Mutating a nanobody against a CBS domain-containing protein

The target is a CBS domain-containing protein from Oxalobacteraceae.

Target sequence: MDKPISTLMSPDVTTVRADDTIEAVGATLRSSGLTFVPVVDAPGDTVLGIISAEDIVRFEGAKRDPASVRAWEICSYKPVEVTADASACDVARLMVERQVHHVVVMDEDSLVGVVSSLDYVKEFIK

Starting nanobody, numbered sequentially along the chain: QVQLVESGGGLVQAGGSLRLSCAASGSISNTFMMGWYRQAPGKERELVAAILSSGKAFYADSVKGRFTISRDNAKNTVYLQMNSLKPEDTAVYYCNFLVEVPDSFGSETIEYWGKGTPVTVSS

Here is the predicted structure of the unmutated complex.
């Protein structure tokens, strides 16, 4: 699998806004069937972080009001970022090393895609 | 080696003001985000304010309008101006820097924490 990560990534990236409520974030995850979503301040802006379905579950366990808490308050601020021309093999190795299931793909400060472990599984079965 | 050094905490009467500072000792280059967290006795640590390298700031609803976060990139320093202080603001305040460093495929983020500065607001 020695090809650019851009060939495996999902380029139609669903995002949420930093000021979106957790209620809205949860609805976005459910309606799109996604297990995670990048958080941005505005469309085309820097990725602030990510929110996963696991983060929503943890949030619900804390019994806070999802209508009063914003995405920027609970997101994971340290997303693993890779460049679009990074080797897919190197990105997979990085995902294992960092114990993450998702990375964001950047091209000169622009979010251009996301990659999940499932994207690798899809590639494997081609 | 980078250390974050907080200052400006202390005891203040309700309605008063304090200004917290947090400076990096050592050389750092790309600080993606600087933030202030607080932890009151018996409560979980909460993020109260954050500021991006662009200058965009975010505030928890409990402090919005009363607290102002700012950063001085030349000094690698973050500030928190706390006005109209309430007893509920009593906590240990921690600064946090998220620093981006380049690597062979993009960037890695390194997180630094201060040791905390106590703030007590008396009624």
């Amino acid at each position: 699998m020695d090809k650019p990560i851009s060939t495996l990534m999902s380029p139609d990236v669903t995002t949420v806004r930093a000021d979106d409520t957790i209620e809205a974030v949860g609805a976005t995850l459910r309606s799109s069937g996604l297990t995670f979503v990048p958080v941005v301040d505005a469309p085309g802006d820097t990725v602030l972080g990510i929110i996963s379905a696991e983060d929503i579950v943890r949030f619900e366990g804390a019994k806070r009001d999802p209508a009063s808490v914003r995405a920027w308050e609970i997101c994971s601020y340290k997303p693993v970022e890779v460049t679009a021309d990074a080797s897919a093999c190197d990105v997979a190795r990085l995902m294992v090393e960092r114990q993450v299931h998702h990375v964001v793909v950047m091209d000169e400060d622009s979010l251009v895609g996301v990659v999940s472990s499932l994207d690798y599984v899809k590639e494997f079965i081609k | 080696q980078v250390q974050l050094v907080e200052s400006g905490g202390g005891l203040v009467q309700a309605g008063g003001s304090l200004r917290l500072s947090c400076a990096a000792s050592g050389s750092i280059s790309n600080t993606f985000m600087m933030g202030w967290y607080r932890q009151a006795p018996g409560k979980e640590r909460e993020l109260v304010a954050a500021i991006l390298s662009s200058g965009k700031a975010f505030y928890a609803d409990s402090v919005k309008g009363r607290f102002t976060i700012s950063r001085d990139n030349a000094k690698n320093t973050v500030y928190l101006q706390m006005n109209s202080l309430k007893p509920e603001d009593t906590a240990v305040y921690y600064c946090n820097f998220l620093v981006e460093v380049p690597d062979s495929f993009g960037s890695e983020t390194i997180e630094y924490w201060g040791k905390g500065t106590p703030v007590t607001v008396s009624s």

All structures and binding outcomes here are in silico predictions, computed rather than measured.

What happens when the nanobody takes F32L, L52M and E100Y together? Its Phe32 in CDR1 and Leu52 in CDR2 both rest on the target's Leu48, while Glu100 in CDR3 has no stable partner. The variant is expected to reduce affinity sharply, so the starting sequence remains the working design. The model cannot place this variant with confidence, which leaves no contacts to explain the drop.

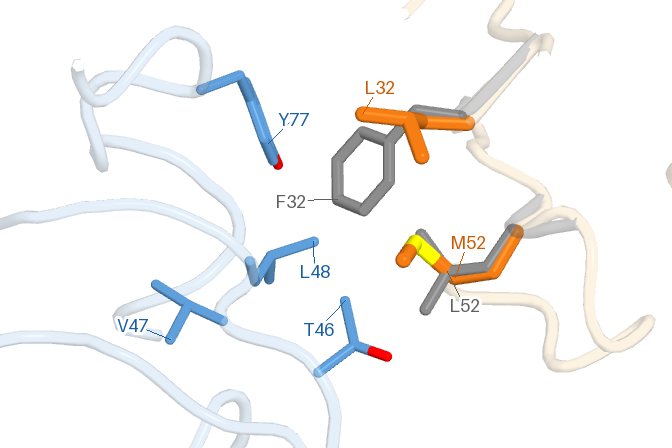
F32L and L52M laid onto the earlier pose, with old side chains in gray, new ones in orange, and target residues including Leu48 and Tyr77 in blue. In every panel, a dashed line is a polar contact in that particular model; the text counts only contacts that most of the models share.

How does CDR3 respond to F105N and E111D? The binder's Phe105 lies against Leu94 on a target helix, and Glu111 makes no consistent contact. Expected affinity is essentially unchanged, and neither mutation is kept. Asn105 only grazes the target's Glu81, Val82, Asp90 and Leu94, while Asp111 stays free. The phenylalanine may be contributing little at this stage.

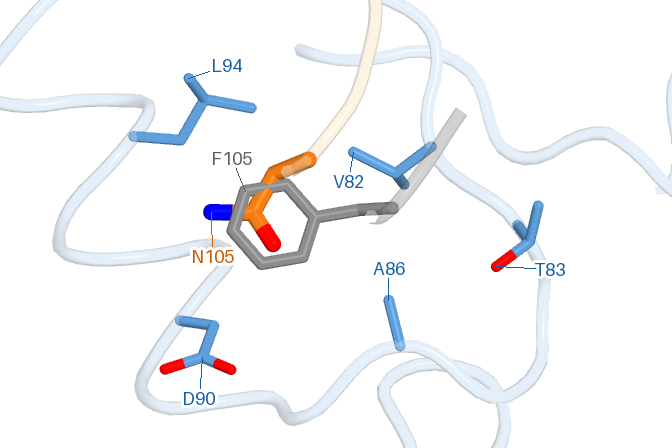
F105N with the target's Val82, Asp90 and Leu94.

What about F32L, L52V and G106W, one mutation in each CDR? The first two replace the binder residues on the target's Leu48, and Gly106 holds no lasting contact. This variant is expected to bind about as well as the working design, which stays. Leu32 shifts to the target's Lys78, Val52 touches Leu48 and Tyr77, and the binder's Phe58 also reaches Leu48. Trp106 settles on the target's Val82 and Leu94 as Phe105 leaves Leu94, so one aromatic ring may simply be replacing another.

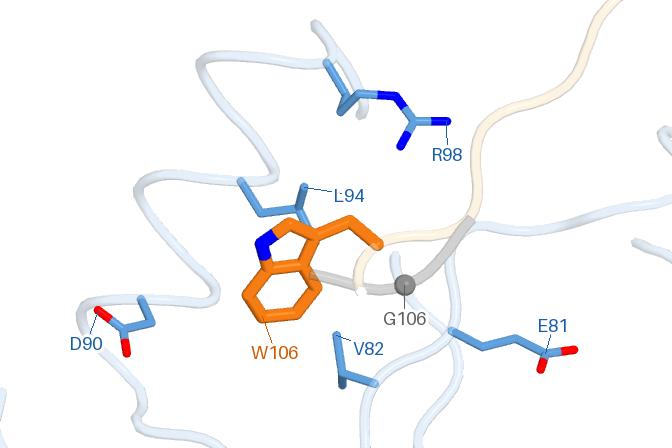
G106W with the target's Val82 and Leu94, the old binder laid onto the new pose.

What do F32A, M33Q and L98Y do? The binder's Phe32 touches the target's Leu48, and Met33 in CDR1 and Leu98 in CDR3 both lean on Tyr77 in a target loop. A large reduction in affinity is expected, and the variant is dropped. No reliable pose emerges. Altering three hydrophobic contacts at once could plausibly unseat the nanobody, but their separate effects are unknown.

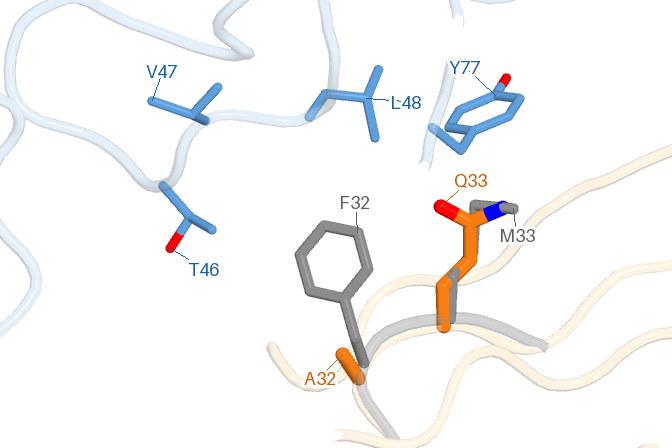
F32A and M33Q laid onto the earlier pose, with the target's Leu48 and Tyr77.

Where does combining F58N, E108Y and T109I lead? Phe58 in CDR2 spans the target's Ala18, Asp41 and Trp72, while Glu108 and Thr109 in CDR3 just brush its Arg98 and Lys78. The combination is expected to leave affinity about level and is not adopted. Asn58 keeps only Trp72, but Tyr108 now lies against Arg98 and Ile109 against Lys78. Those long basic side chains offer carbon surface to pack against, so gains in CDR3 may offset a loss in CDR2.

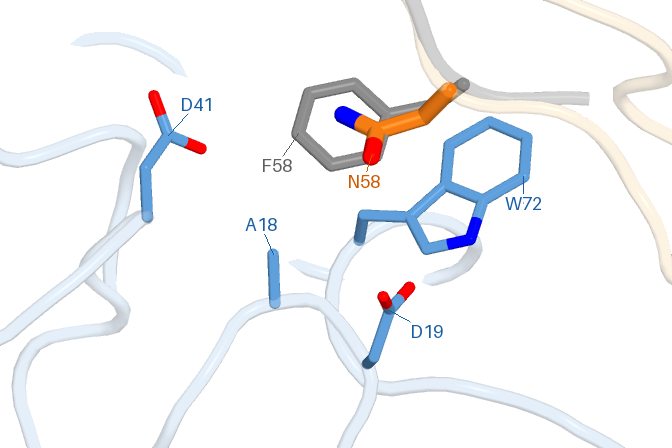
F58N with the target's Ala18, Asp41 and Trp72.

Do S53G and K56R in CDR2 make a difference? The binder's Ser53 has no steady partner, and Lys56 rests against Asp41 on a target strand. The pair is expected to enhance affinity, and both mutations enter the working design. Gly53 stays out of contact, while Arg56 forms a salt bridge with Asp41. Arginine's broad guanidinium group pairs well with a carboxylate and is the likelier cause, though glycine could also help by relaxing the loop.

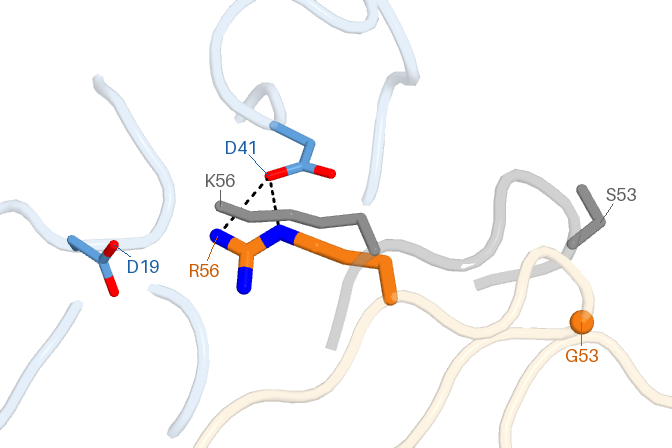
K56R and S53G with the target's Asp19 and Asp41.

How do F32M and F105D fare on this new background? The binder's Phe32 now sits on the target's Tyr77 and Lys78, and Phe105 still meets Leu94. Affinity is expected to fall, so both phenylalanines stay. Met32 retains only Lys78, Asp105 finds no stable contact, and the binder's Glu100 no longer packs against Lys78. Asparagine was tolerated at 105, so the cost may come from a negative charge facing a hydrophobic and acidic surface, or from losing the ring at 32.

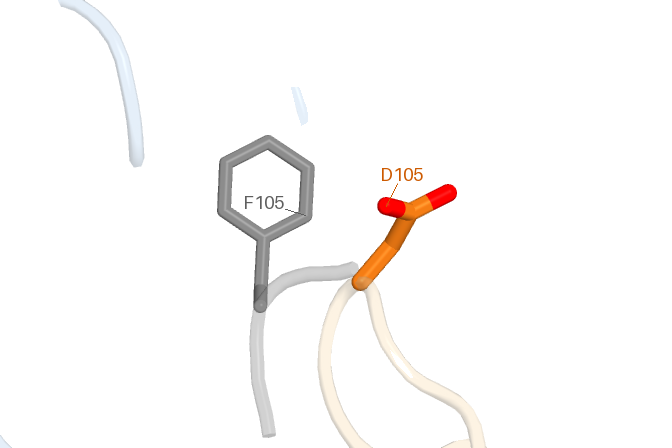
F105D, the old binder laid onto the new pose, with no target residue close enough to draw.

What comes of S107D and T109W in CDR3? Ser107 skims the target's Lys78 and Arg98, and Thr109 rests on Lys78. These mutations are expected to reduce affinity and are set aside. Asp107 does form a salt bridge with Arg98, and Trp109 stays on Lys78. However, the binder's Glu100 loses its packing and salt bridge with Lys78, and Phe105 comes off the target's Leu94. The loop seems to give up more than the new charge pair returns.

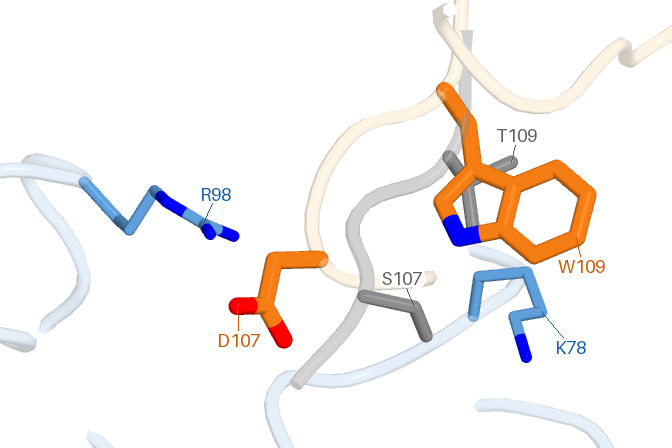
T109W and S107D with the target's Lys78 and Arg98.

What is the effect of L52V with R56N? In CDR2, Leu52 contacts the target's Leu48 and Arg56 holds the salt bridge to Asp41. Lower affinity is expected, and the working design stands. Val52 still reaches Leu48, but Asn56 offers Asp41 only a hydrogen bond, and the framework's Leu47 loses the target's Glu73. Since valine at 52 appeared in a neutral variant, the missing positive charge is the stronger suspect.

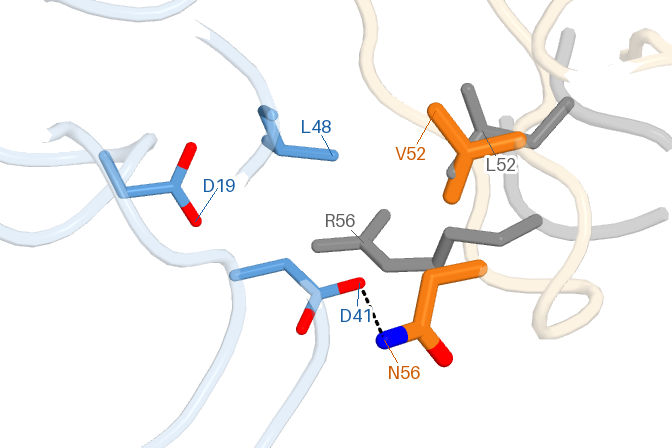
R56N and L52V with the target's Asp19, Asp41 and Leu48.

How does the interface take F32Y, L52E and R56K? The binder's Phe32 lies on the target's Tyr77 and Lys78, Leu52 on Leu48, and Arg56 pairs with Asp41. The variant is expected to reduce affinity severely and goes no further. Tyr32 keeps its partners and adds a hydrogen bond to the Leu48 backbone, and the binder's Ser107 gains a backbone hydrogen bond to the target's Arg98. But Glu52, still on Leu48, brings a negative charge close to Asp41, which Lys56 hardly reaches. Repulsion together with the lost salt bridge probably outweighs both new bonds.

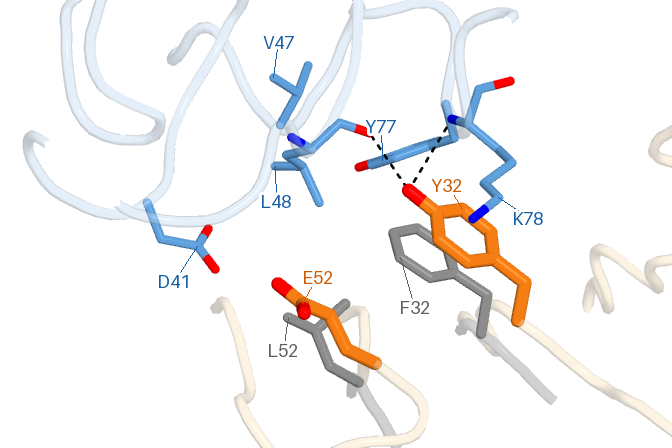
F32Y and L52E with the target's Asp41, Leu48, Tyr77 and Lys78.

What if CDR3 takes F105W, E108Y and T109A? Phe105 touches the target's Leu94, Glu108 is at the edge of Arg98, and Thr109 sits on Lys78. Together they are expected to enhance affinity, and all three join the working design. Trp105 covers the target's Val82 and Leu94 and forms a backbone-to-backbone hydrogen bond with Thr83. The binder's Ser107 makes another with Glu81 and also hydrogen bonds to Lys78, while Tyr108 lies on Arg98 and Ala109 stays on Lys78. The loop appears to settle along the target's strand, apparently making up for the binder's Phe32 leaving Tyr77 and its Asp103 losing a salt bridge to Arg98. No one mutation can be given the credit.

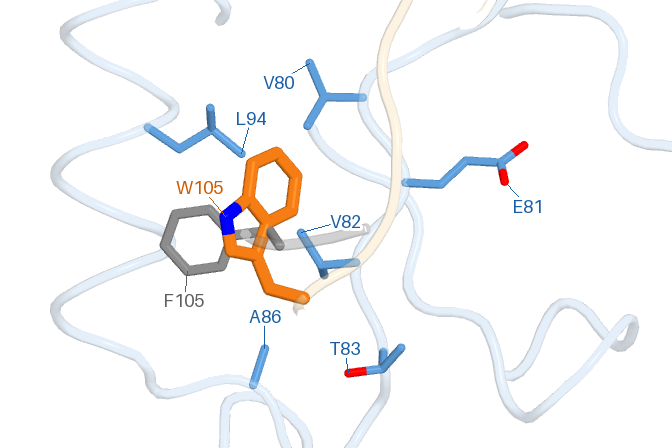
F105W with the target's Glu81, Val82, Thr83 and Leu94, the old binder laid onto the new pose.

What follows from A50D and R56H in CDR2? Ala50 touches the target's Trp72, and Arg56 now forms salt bridges with both Asp19 and Asp41. Expected affinity drops steeply, and the variant is discarded. Asp50 hydrogen bonds to the target's Tyr77, and His56 lies against Asp41 with a hydrogen bond, but both salt bridges are gone. Three other binder contacts also disappear: Leu47 with Tyr77, Phe58 with Asp41, and Asp61's salt bridge with the target's Arg70. A charge among aromatic rings and a mostly neutral histidine facing two acids are both plausible causes.

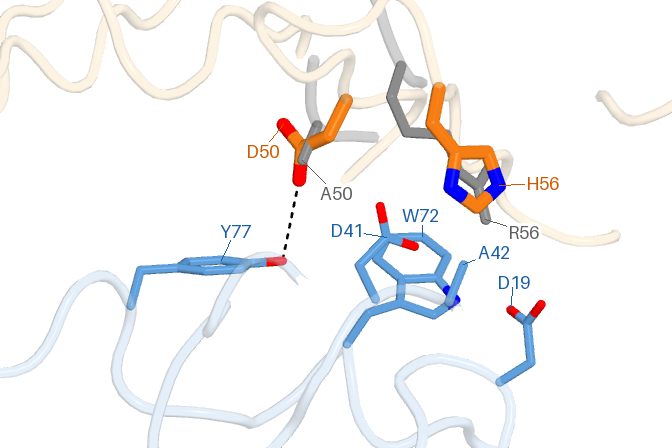
R56H and A50D with the target's Asp19, Asp41, Trp72 and Tyr77.

What do two tyrosines, R56Y and L98Y, bring? The binder's Arg56 bridges the target's Asp19 and Asp41, and Leu98 rests on Tyr77. They are expected to reduce affinity, so neither is retained. Tyr56 hydrogen bonds to Asp19 and lies across the target's Asp41, Ala42 and Pro43, while Tyr98 touches Tyr77 and Lys78. The binder's Leu52 slides from Leu48 to the target's Asp41 and Thr46, and Trp105 reaches Asp90, but the Phe58 contact with Asp41 and the Asp61 salt bridge with Arg70 are lost. Broader packing does not seem to replace the charge pairing.

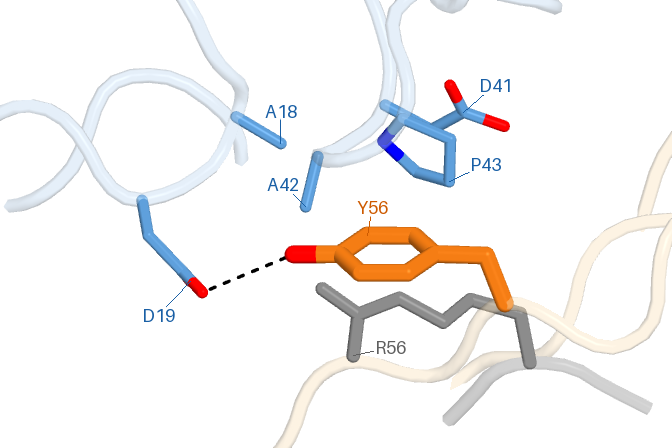
R56Y with the target's Asp19, Asp41, Ala42 and Pro43.

How do A50S and F58I play out? The binder's Ala50 touches the target's Trp72, and Phe58 reaches Ala18, Asp41, Leu48 and Trp72. A major loss of affinity is expected, and the working design is unchanged. Ser50 makes no steady contact, and Ile58 holds only Trp72. The binder's Leu47 and Asp61 lose the target's Tyr77 and Arg70, and its Glu100 ends up near the like-charged Glu81. A short, branched side chain probably cannot span the surface that the flat ring covered.

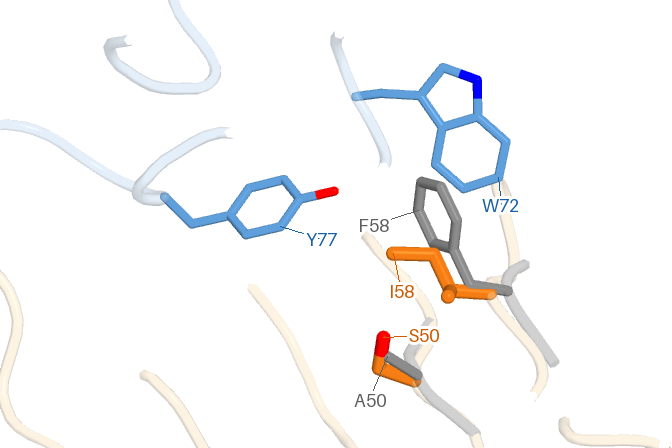
F58I and A50S with the target's Trp72 and Tyr77, the old binder laid onto the new pose.

What about F58L paired with A109V? The binder's Phe58 has those same target partners, and Ala109 sits on the target's Lys78. This pair is expected to reduce affinity and is left behind. Leu58 keeps just Trp72, and Val109 remains on Lys78. The binder's Asp103 regains its salt bridge to Arg98 and Trp105 extends to the target's Ala86 and Asp90, apparently without compensating. Hydrophobicity alone does not seem sufficient at position 58.

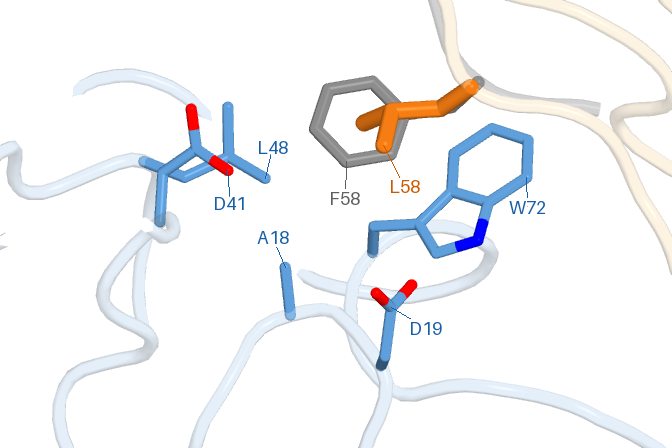
F58L with the target's Ala18, Asp41, Leu48 and Trp72.

How does the design respond to A57T and G106Y? Ala57 in CDR2 has no regular contact, and Gly106 in CDR3 lightly touches the target's Glu81, Val82 and Thr83. The variant is expected to enhance affinity and becomes the working design. Thr57 stays free, while Tyr106 lies on the target's Leu94 and the neighboring Trp105 spreads onto Ala86, Asp90 and Val91. The binder's Glu100 gives up its salt bridge with Lys78. Two rings sharing the hydrophobic helix face are the likely benefit, although A57T is not tested separately.

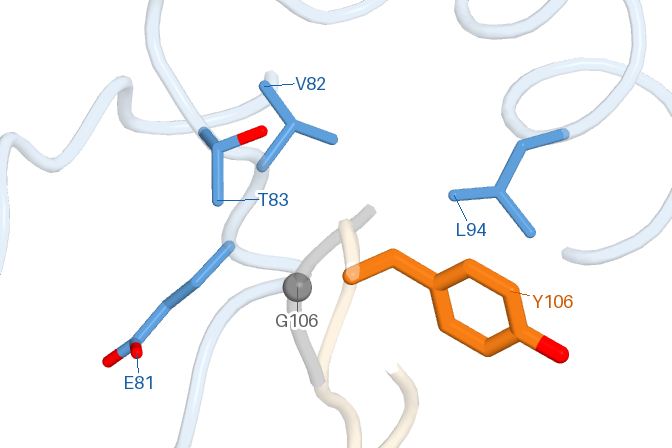
G106Y with the target's Glu81, Val82, Thr83 and Leu94.

What happens with R56L and F58N? The binder's Arg56 pairs with the target's Asp19 and Asp41, and Phe58 covers Ala18, Asp41, Leu48 and Trp72. Affinity is expected to decrease, so both mutations are rejected. Leu56 merely rests against Asp41, while Asn58 hydrogen bonds to it and keeps Trp72. The binder's Ala50 returns to Trp72 and Glu100 recovers its salt bridge with Lys78, but these gains seem too small to replace the arginine's charge and the ring's reach.

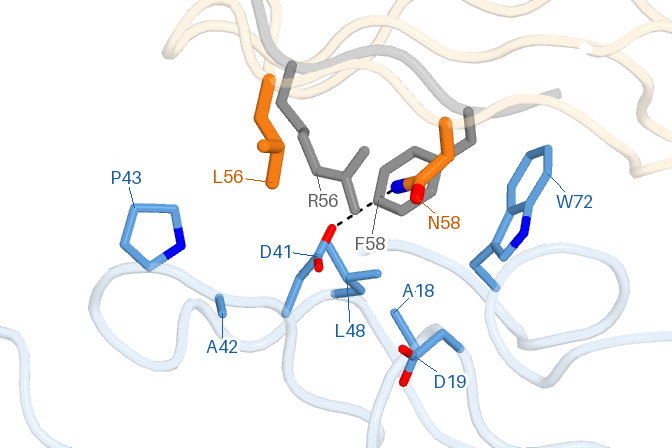
F58N and R56L with the target's Asp19, Asp41, Leu48 and Trp72.

Where do F58I and L98K leave the design? The binder's Phe58 spans the same patch, and Leu98 leans on the target's Tyr77. They are expected to reduce affinity greatly and are not carried forward. Ile58 again holds only Trp72, and Lys98 stays on Tyr77. The binder's Phe32, Glu46 and Leu47 lose the target's Leu48, Arg64 and Tyr77 respectively, and its Glu100 again approaches Glu81. New contacts from Leu52 to Asp41 and from Tyr106 to the target's Val82 appear to do little. Both variants with Ile58 fare very poorly, which points to that mutation, though lysine in a hydrophobic spot may add to the cost.

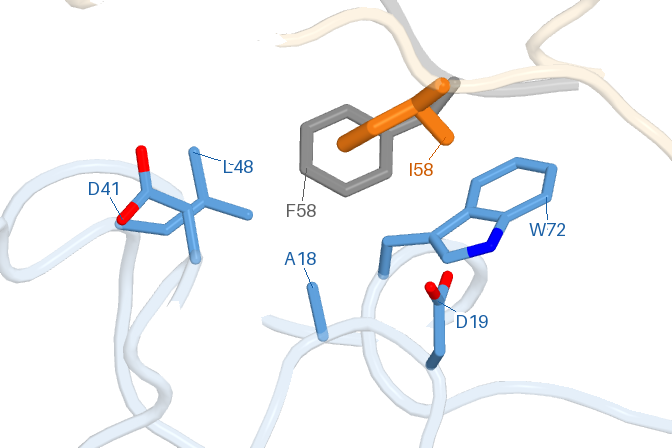
F58I with the target's Ala18, Asp41, Leu48 and Trp72.

The best design overall carries S53G, K56R, A57T, F105W, G106Y, E108Y and T109A. It has a confidently modelled interface and is expected to bind far more strongly than the starting nanobody.

Final sequence: QVQLVESGGGLVQAGGSLRLSCAASGSISNTFMMGWYRQAPGKERELVAAILGSGRTFYADSVKGRFTISRDNAKNTVYLQMNSLKPEDTAVYYCNFLVEVPDSWYSYAIEYWGKGTPVTVSS

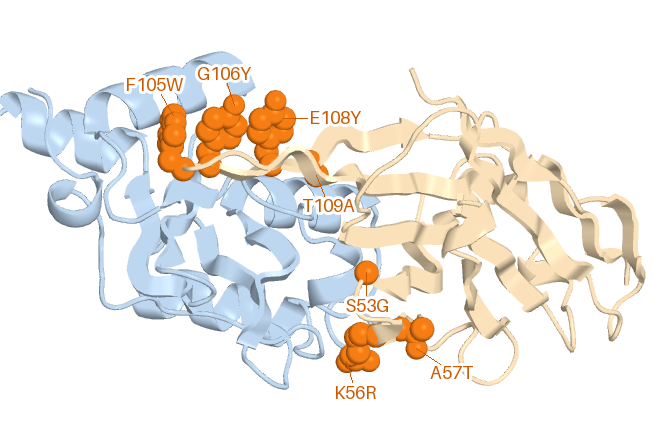
The whole final complex, with the target in pale blue, the binder in pale orange, and side chains that differ from the start as orange spheres.

For CDR2, the predictions favor arginine at 56, facing the target's Asp19 and Asp41, and phenylalanine at 58, spanning its Ala18, Asp41, Leu48 and Trp72. Every variant that gives up Arg56 is predicted to bind less well, and variants with a smaller residue at 58 at best break even. The binder's Phe32, Met33, Leu47, Leu52 and Leu98 supply hydrophobic cover around the target's Leu48, Trp72 and Tyr77, while the framework's Glu46 and Asp61 pair with the target's Arg64 and Arg70.

In CDR3, they favor Trp105 and Tyr106 over the target's Val82 and Leu94 patch, Tyr108 against its Val80 and Arg98, and Ser107 and Ala109 beside its Lys78, with the loop's backbone hydrogen bonded to the target's Glu81 and Thr83. Because the mutations come in groups, these preferences are inferences. The predictions argue against acidic residues at binder positions 50, 52 and 105, against isoleucine or leucine at 58, and against gaining one polar contact at the cost of the packing and salt bridges already in place.